Designing a minibinder against an Agromyces Hsp90 ATPase activator homolog

The target is the Activator of Hsp90 ATPase homolog 1-like protein from Agromyces, possibly a single domain of it. The site combines strands, loops and part of a helix, and the binder is a helical protein of 74 residues. All structures and binding effects here are model predictions, not experimental measurements.

Target sequence: MGGMDVFVARSGGLAGIRLTWHVKVDDQPDADDWFVLIEEIPWNEVPPVPPEPDRFTWDIRCEPSDPTEPGGRDPIAQTAEATLAERQLTGPWRQLVDRVRETTEPQREAPRAPRAR

Starting binder: QFPLSPDEIFELFERIFRAYGDPEDEDDFEDYRLFYEENRERAEDDEELTRAFYRIVRRFLRVVRRRRRRRAAQ

On the target, the site includes strand residues Arg10, Leu19 and Phe56, a loop carrying Leu14, Ala15 and Ile17, loop residues Asp54 and Arg108, and helical Arg101. The binder meets it mainly with helices 2 and 3. Each mutant is made from, and compared with, the parent sequence, meaning the best design so far.

With Asp28Ser + Ile56Val, predicted binding is weaker. In binder helix 2, Asp28 lies against target Leu14 and Phe56 and forms a salt bridge with target Arg55, whereas serine keeps only Leu14. In helix 3, the shorter valine holds target Leu14 but loses Ala15. New contacts elsewhere, including binder Phe35 against target Ala15, apparently do not compensate. Either replacement could be responsible, and neither is kept.

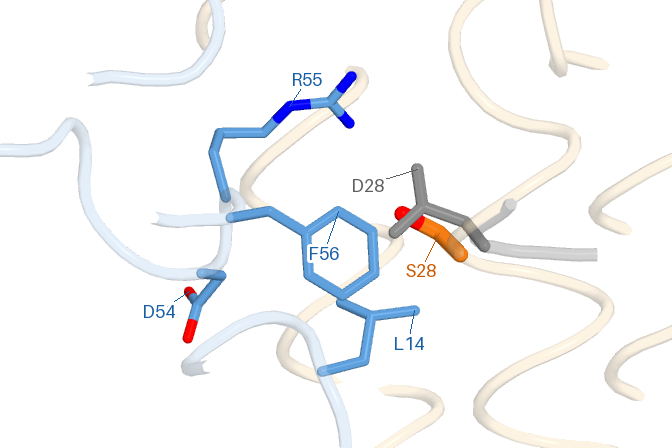
Asp28Ser is shown with the old side chain in gray, the new one in orange, and target Leu14, Asp54, Arg55 and Phe56 in blue. The close-ups each come from a single predicted structure, whose polar contacts are dashed; some don't hold up in repeat predictions, and the text doesn't count them.

Glu38Lys + Arg66Tyr is predicted to impair binding severely. Binder Glu38, in helix 2, pairs with target Arg108, and lysine would put like charges together. Binder Arg66, in helix 3, pairs with target Asp54 and hydrogen bonds to the backbone of target Pro53, and tyrosine cannot supply its charge. The mutant has no reliable docked arrangement, so these explanations rest on the parent's contacts.

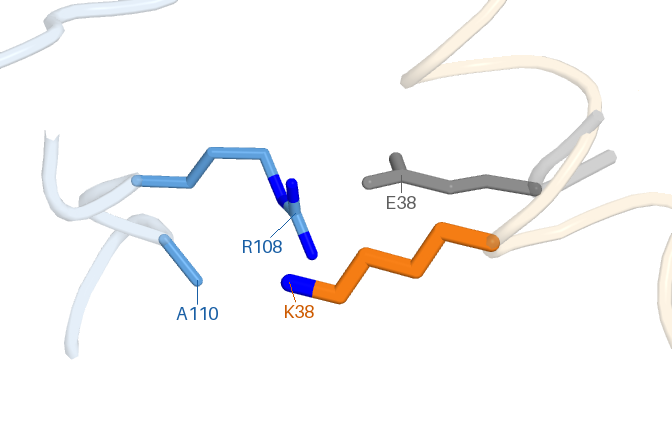
Glu38Lys is shown near target Arg108 and Ala110.

For Phe13Met + Arg70Glu, the modelled interaction gets weaker. Phe13, in binder helix 1, rests against target Leu14, which methionine only grazes. Arg70, in helix 3, brushes target Glu52, while glutamate makes no lasting contact. Helix 2 gains contacts with target Ala15 and Leu19, but binder Asp31 leaves target Ile17. These mixed changes point to no clear cause, and the parent stays.

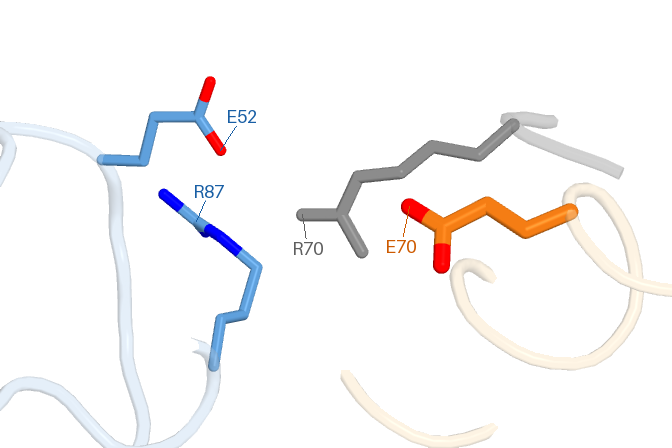
Arg70Glu is shown with target Glu52 and Arg87.

Phe13Tyr makes predicted binding stronger. The added hydroxyl brings no new bond to the target, and tyrosine only skims target Leu14, so the benefit probably arises elsewhere. Binder Leu34, Phe35 and Glu38 now settle against target Leu19, Ile17 and Arg108, respectively. Target Arg55 loses its salt bridge to binder Asp28 and its contact with Val63, but also escapes the like charge of binder Arg67. A small adjustment in how the binder sits may explain the gain. This mutant becomes the parent sequence.

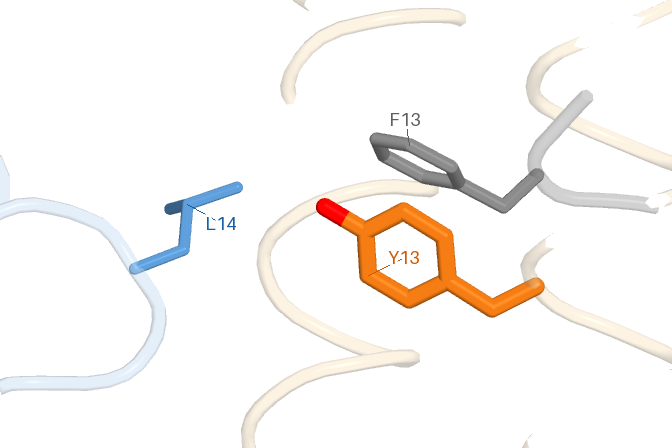
Phe13Tyr is shown beside target Leu14.

Asp31Glu + Phe35Leu gives much weaker predicted binding, with no dependable pose. In the parent, binder Asp31 forms a salt bridge with target Arg10, and both it and Phe35 lean on target Ile17 from helix 2. Glutamate keeps the charge but adds length, while leucine stays hydrophobic but lacks the ring. Shape may therefore matter here, although the pair cannot show at which position.

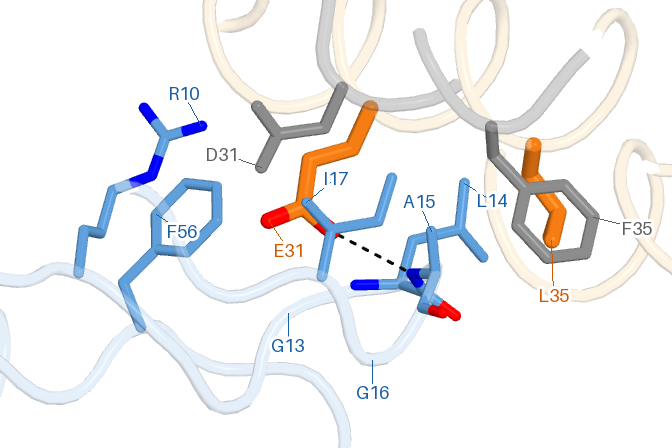
Asp31Glu + Phe35Leu is shown with nearby target residues, including Arg10, Ile17 and Phe56.

With Asp27Tyr + Ile56Leu, the modelled interaction gets far weaker, and the binder finds no convincing placement. Asp27, in binder helix 2, lies against target Phe56 and forms salt bridges with target Arg10 and Arg101. Tyrosine removes that negative charge, while leucine at binder position 56 moves the branch of a side chain fitted against target Leu14 and Ala15. The charge is the likelier culprit, but this mutant does not isolate it.

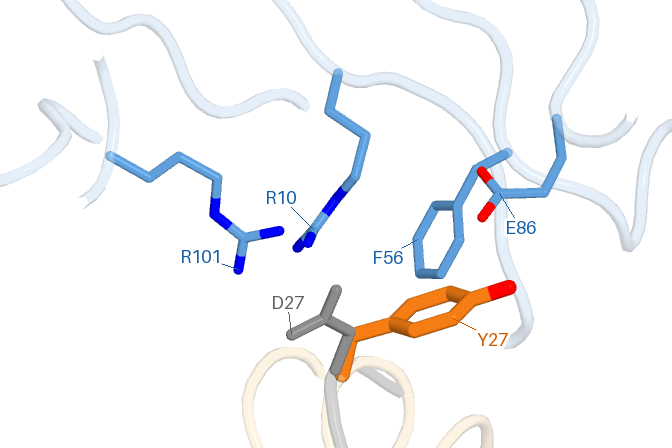
Asp27Tyr is laid onto the parent's pose, with target Arg10, Phe56, Glu86 and Arg101.

Ile9Val + Asp28Asn is predicted to improve binding. Binder position 9, in helix 1, has no steady target contact with either residue. Asn28 does what Asp28 does in the current parent, hydrogen bonding to the backbone of target Leu14 and nestling against Leu14 and Phe56. With the Arg55 salt bridge already gone, a neutral amide may be easier to bury there than a charge. Still, the contacts do not explain the gain, since binder Leu34 and Phe35 actually loosen from the target. Neither replacement can take sole credit, and both enter the parent sequence.

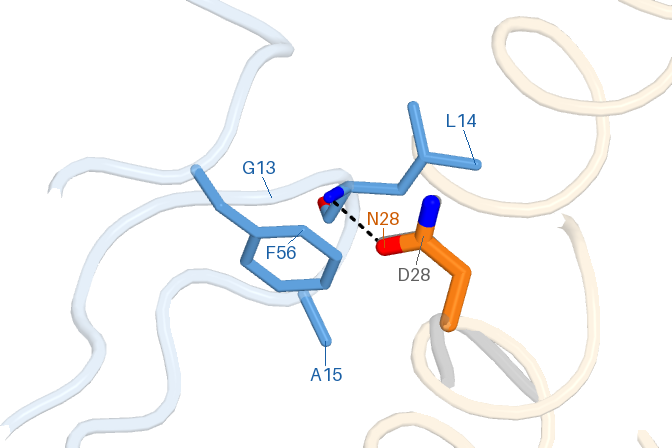
Asp28Asn is shown among target Gly13, Leu14, Ala15 and Phe56.

Ala52Arg leaves predicted binding about the same. The alanine, in binder helix 3, has no regular contact with the target, while arginine reaches the backbone of target Ala15 and makes a hydrogen bond. The cost of restraining a long side chain and stripping water from it may cancel that benefit. The replacement is not carried forward.

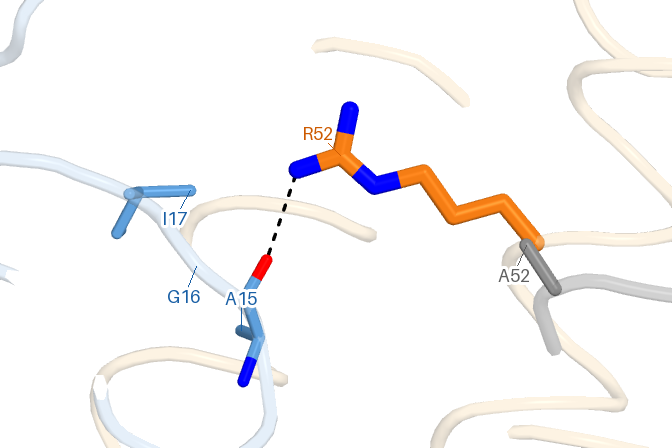
Ala52Arg is shown near target Ala15, Gly16 and Ile17.

After Asp22Glu, the modelled interaction is essentially unchanged. This binder loop position makes no persistent target contact with either acid, so a little extra length probably has nothing to act on. The parent keeps Asp22.

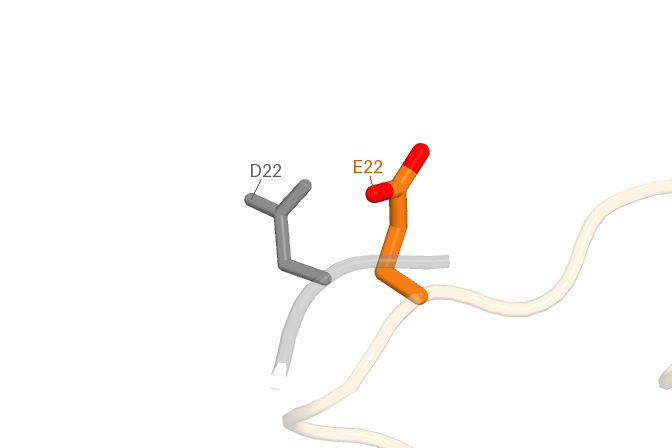
Asp22Glu is shown with no target residue close enough to be drawn.

Asp27Gln + Asp31Ile is predicted to impair binding greatly, leaving no trustworthy pose. These binder aspartates sit one helical turn apart and share target Arg10. Glutamine is polar but neutral, and isoleucine is hydrophobic, so neither can form a salt bridge. The target's arginines presumably lose the countercharge that holds helix 2 in place.

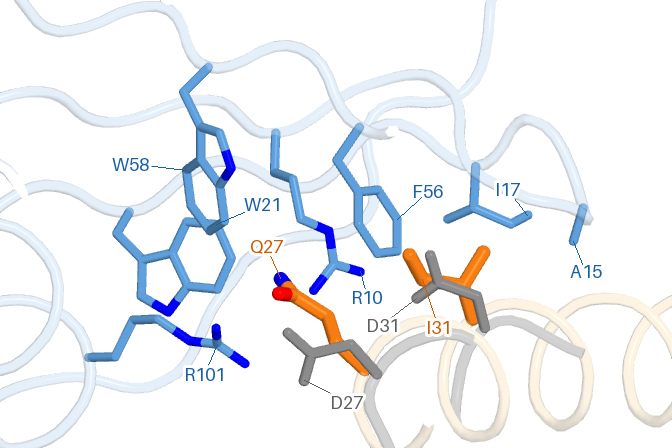
Asp27Gln + Asp31Ile is laid onto the parent's pose, with target residues including Arg10, Ile17, Phe56 and Arg101.

For Asp27Phe, predicted binding is far weaker. A ring might seem a good partner for target Phe56, but it cannot reproduce the aspartate's salt bridges to target Arg10 and Arg101, and no credible complex emerges. This replacement alone is enough to cause the loss, though it changes both charge and size.

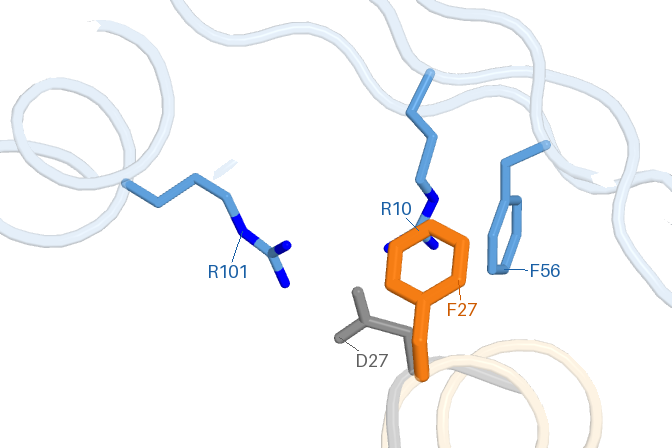
Asp27Phe is laid onto the parent's pose beside target Arg10, Phe56 and Arg101.

Leu34Ala makes the modelled interaction weaker. The leucine, in binder helix 2, lightly touches target Ile17 and Leu19, while alanine just brushes target Ile17 and Arg108. Binder Glu38 also stops lying against target Arg108. Even a lightly engaged leucine may help seat this end of the helix, and the parent retains it.

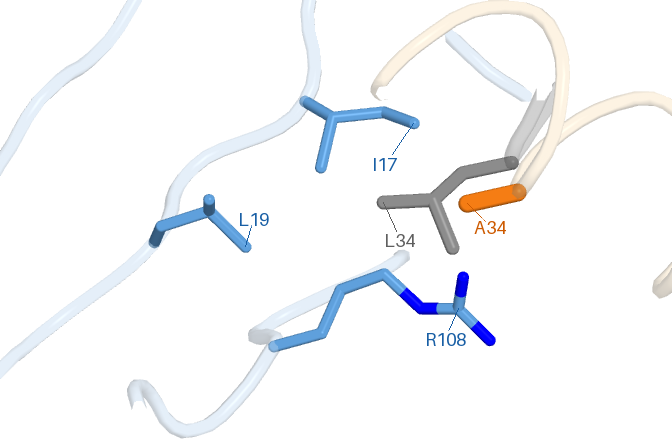
Leu34Ala is shown with target Ile17, Leu19 and Arg108.

With Asp27Leu, predicted binding is much weaker. Leucine branches as aspartate does and still rests on target Phe56, but the contacts with target Arg10 and Arg101 disappear. Because the shape is similar, this points to the missing carboxylate more than to bulk.

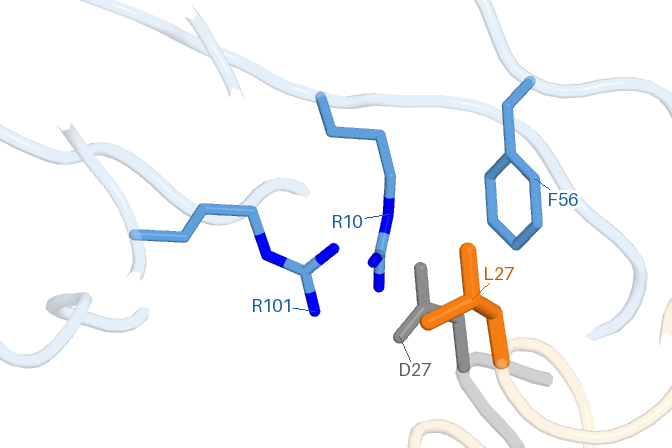
Asp27Leu is shown with target Arg10, Phe56 and Arg101.

Tyr13Trp + Asp27Leu is predicted to impair binding sharply. Tryptophan in binder helix 1 only grazes target Leu14, as tyrosine does, and binder Leu27 again keeps target Phe56 while losing the arginines. Asp27Leu alone already produces a large loss, so the larger ring offers no rescue and its own effect remains unclear.

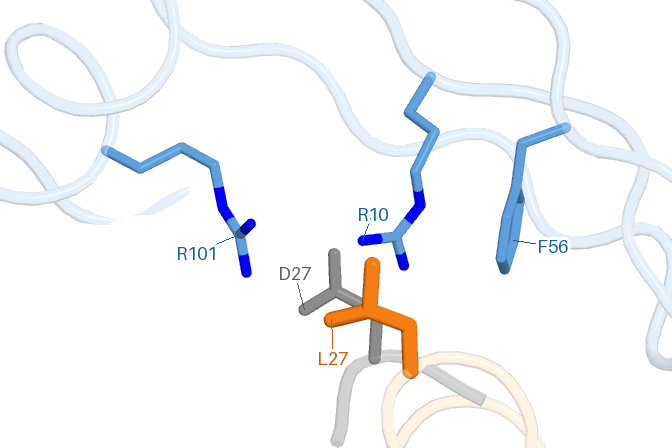
Asp27Leu, from the double mutant, is shown near target Arg10, Phe56 and Arg101.

Under Asn28Tyr + Ile56Glu, the modelled interaction gets much weaker. Binder Tyr28 leaves target Leu14 and instead packs and hydrogen bonds with target Arg55 and Phe56. Binder Glu56 puts a charge against hydrophobic target Leu14 and loses Ala15. The pose shifts: binder Phe35 gains target Leu14 and Ala15, but Asp27 no longer lies along target Arg10, Asp31 leaves target Ile17, and Arg59 loses its salt bridge to target Asp54. The new contacts seem a poor trade for the original fit.

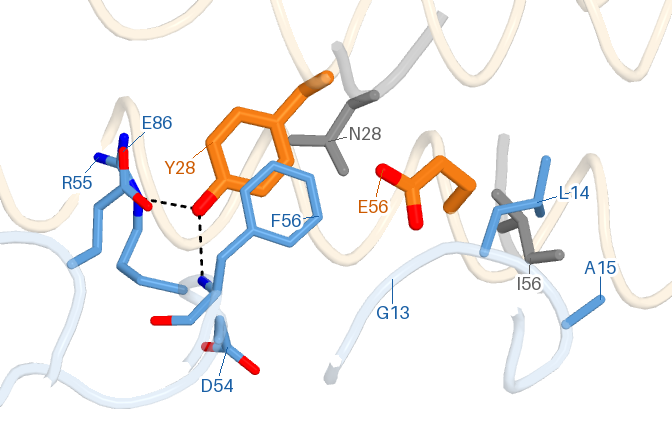
Asn28Tyr + Ile56Glu is shown with target residues including Leu14, Ala15, Asp54, Arg55 and Phe56.

Asp31Val + Leu34Ile gives far weaker predicted binding, and the binder's placement becomes uncertain. Valine cannot form binder Asp31's salt bridge with target Arg10, and isoleucine reshapes the light contact with target Ile17 and Leu19. Both also branch close to the backbone, which suits a helix less well. Their separate effects are unresolved.

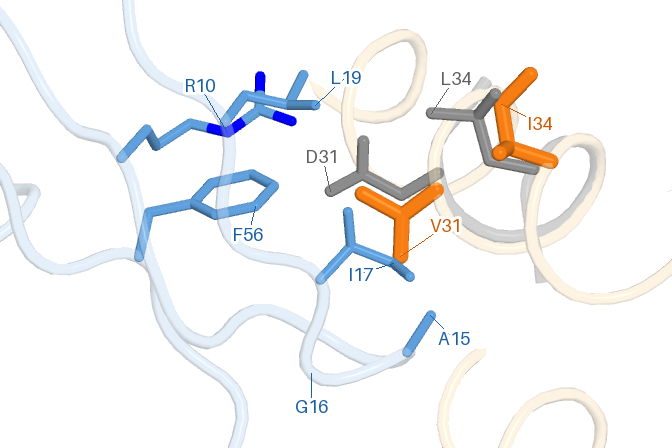
Asp31Val + Leu34Ile is laid onto the parent's pose, with target residues including Arg10, Ile17 and Leu19.

Asn28Phe is predicted to impair binding heavily. The ring still sits against target Leu14 and Phe56, but the hydrogen bond to the Leu14 backbone is gone, and binder Glu38 no longer packs against target Arg108. Extra packing by binder Asp31 and Arg59 does not make up for this. The position appears to suit a compact polar group better than a large ring.

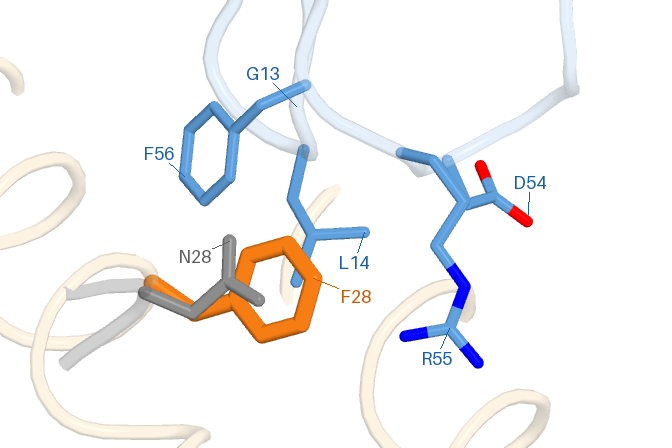
Asn28Phe is shown with target Gly13, Leu14, Asp54, Arg55 and Phe56.

With Asp27Tyr by itself, predicted binding is far weaker. Tyrosine spreads across target Arg10, Phe56, Trp58 and Arg101 and hydrogen bonds to Arg101, yet the salt bridges are lost. Broader contact apparently cannot substitute for charge pairing, and this replacement suffices for a large loss without Ile56Leu.

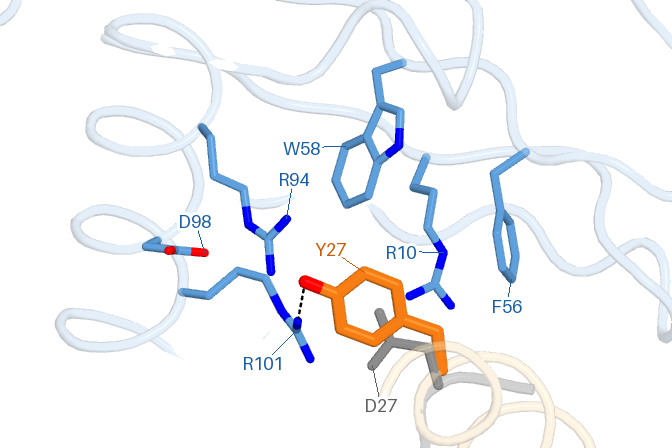
Asp27Tyr is shown with target residues including Arg10, Phe56, Trp58 and Arg101.

The best design overall is Ile9Val + Phe13Tyr + Asp28Asn. Its predicted binding is stronger than that of the starting binder, and its interface is modelled with confidence.

Final binder: QFPLSPDEVFELYERIFRAYGDPEDEDNFEDYRLFYEENRERAEDDEELTRAFYRIVRRFLRVVRRRRRRRAAQ

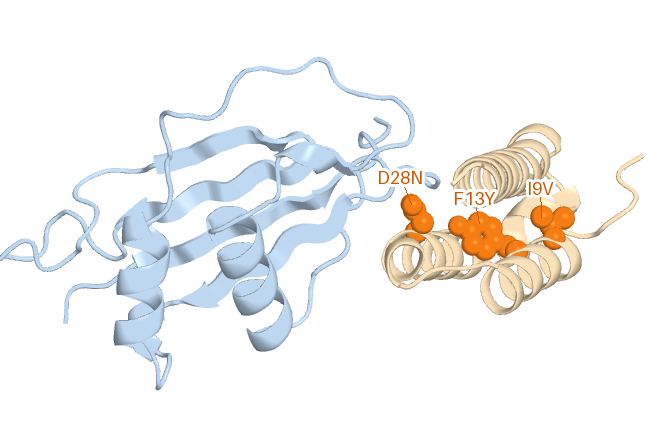
The final complex is shown with the target in pale blue, the binder in pale orange, and side chains that differ from the start as orange spheres.

The predictions favor an acidic binder helix 2 facing the target's arginines. The clearest case is binder Asp27, paired with target Arg10 and Arg101, where every neutral replacement tried is strongly disfavored. Binder Asp31 against target Arg10 and Glu38 against target Arg108 also look worth keeping, although they are altered only in double mutants. At binder position 28, the predictions favor a compact residue such as asparagine that can hydrogen bond to the target Leu14 backbone.

Around these polar contacts, the favored binder places hydrophobic Ile56 and Phe60 against target Leu14, Arg59 opposite target Asp54, and Leu34 near target Ile17 and Leu19, with tyrosine preferred to phenylalanine at position 13. The predictions argue against removing the helix 2 acids, putting an aromatic ring at position 27 or 28, or trimming Leu34 to alanine. Above all, they disfavor giving up a well-placed salt bridge or hydrogen bond merely to touch more of the target.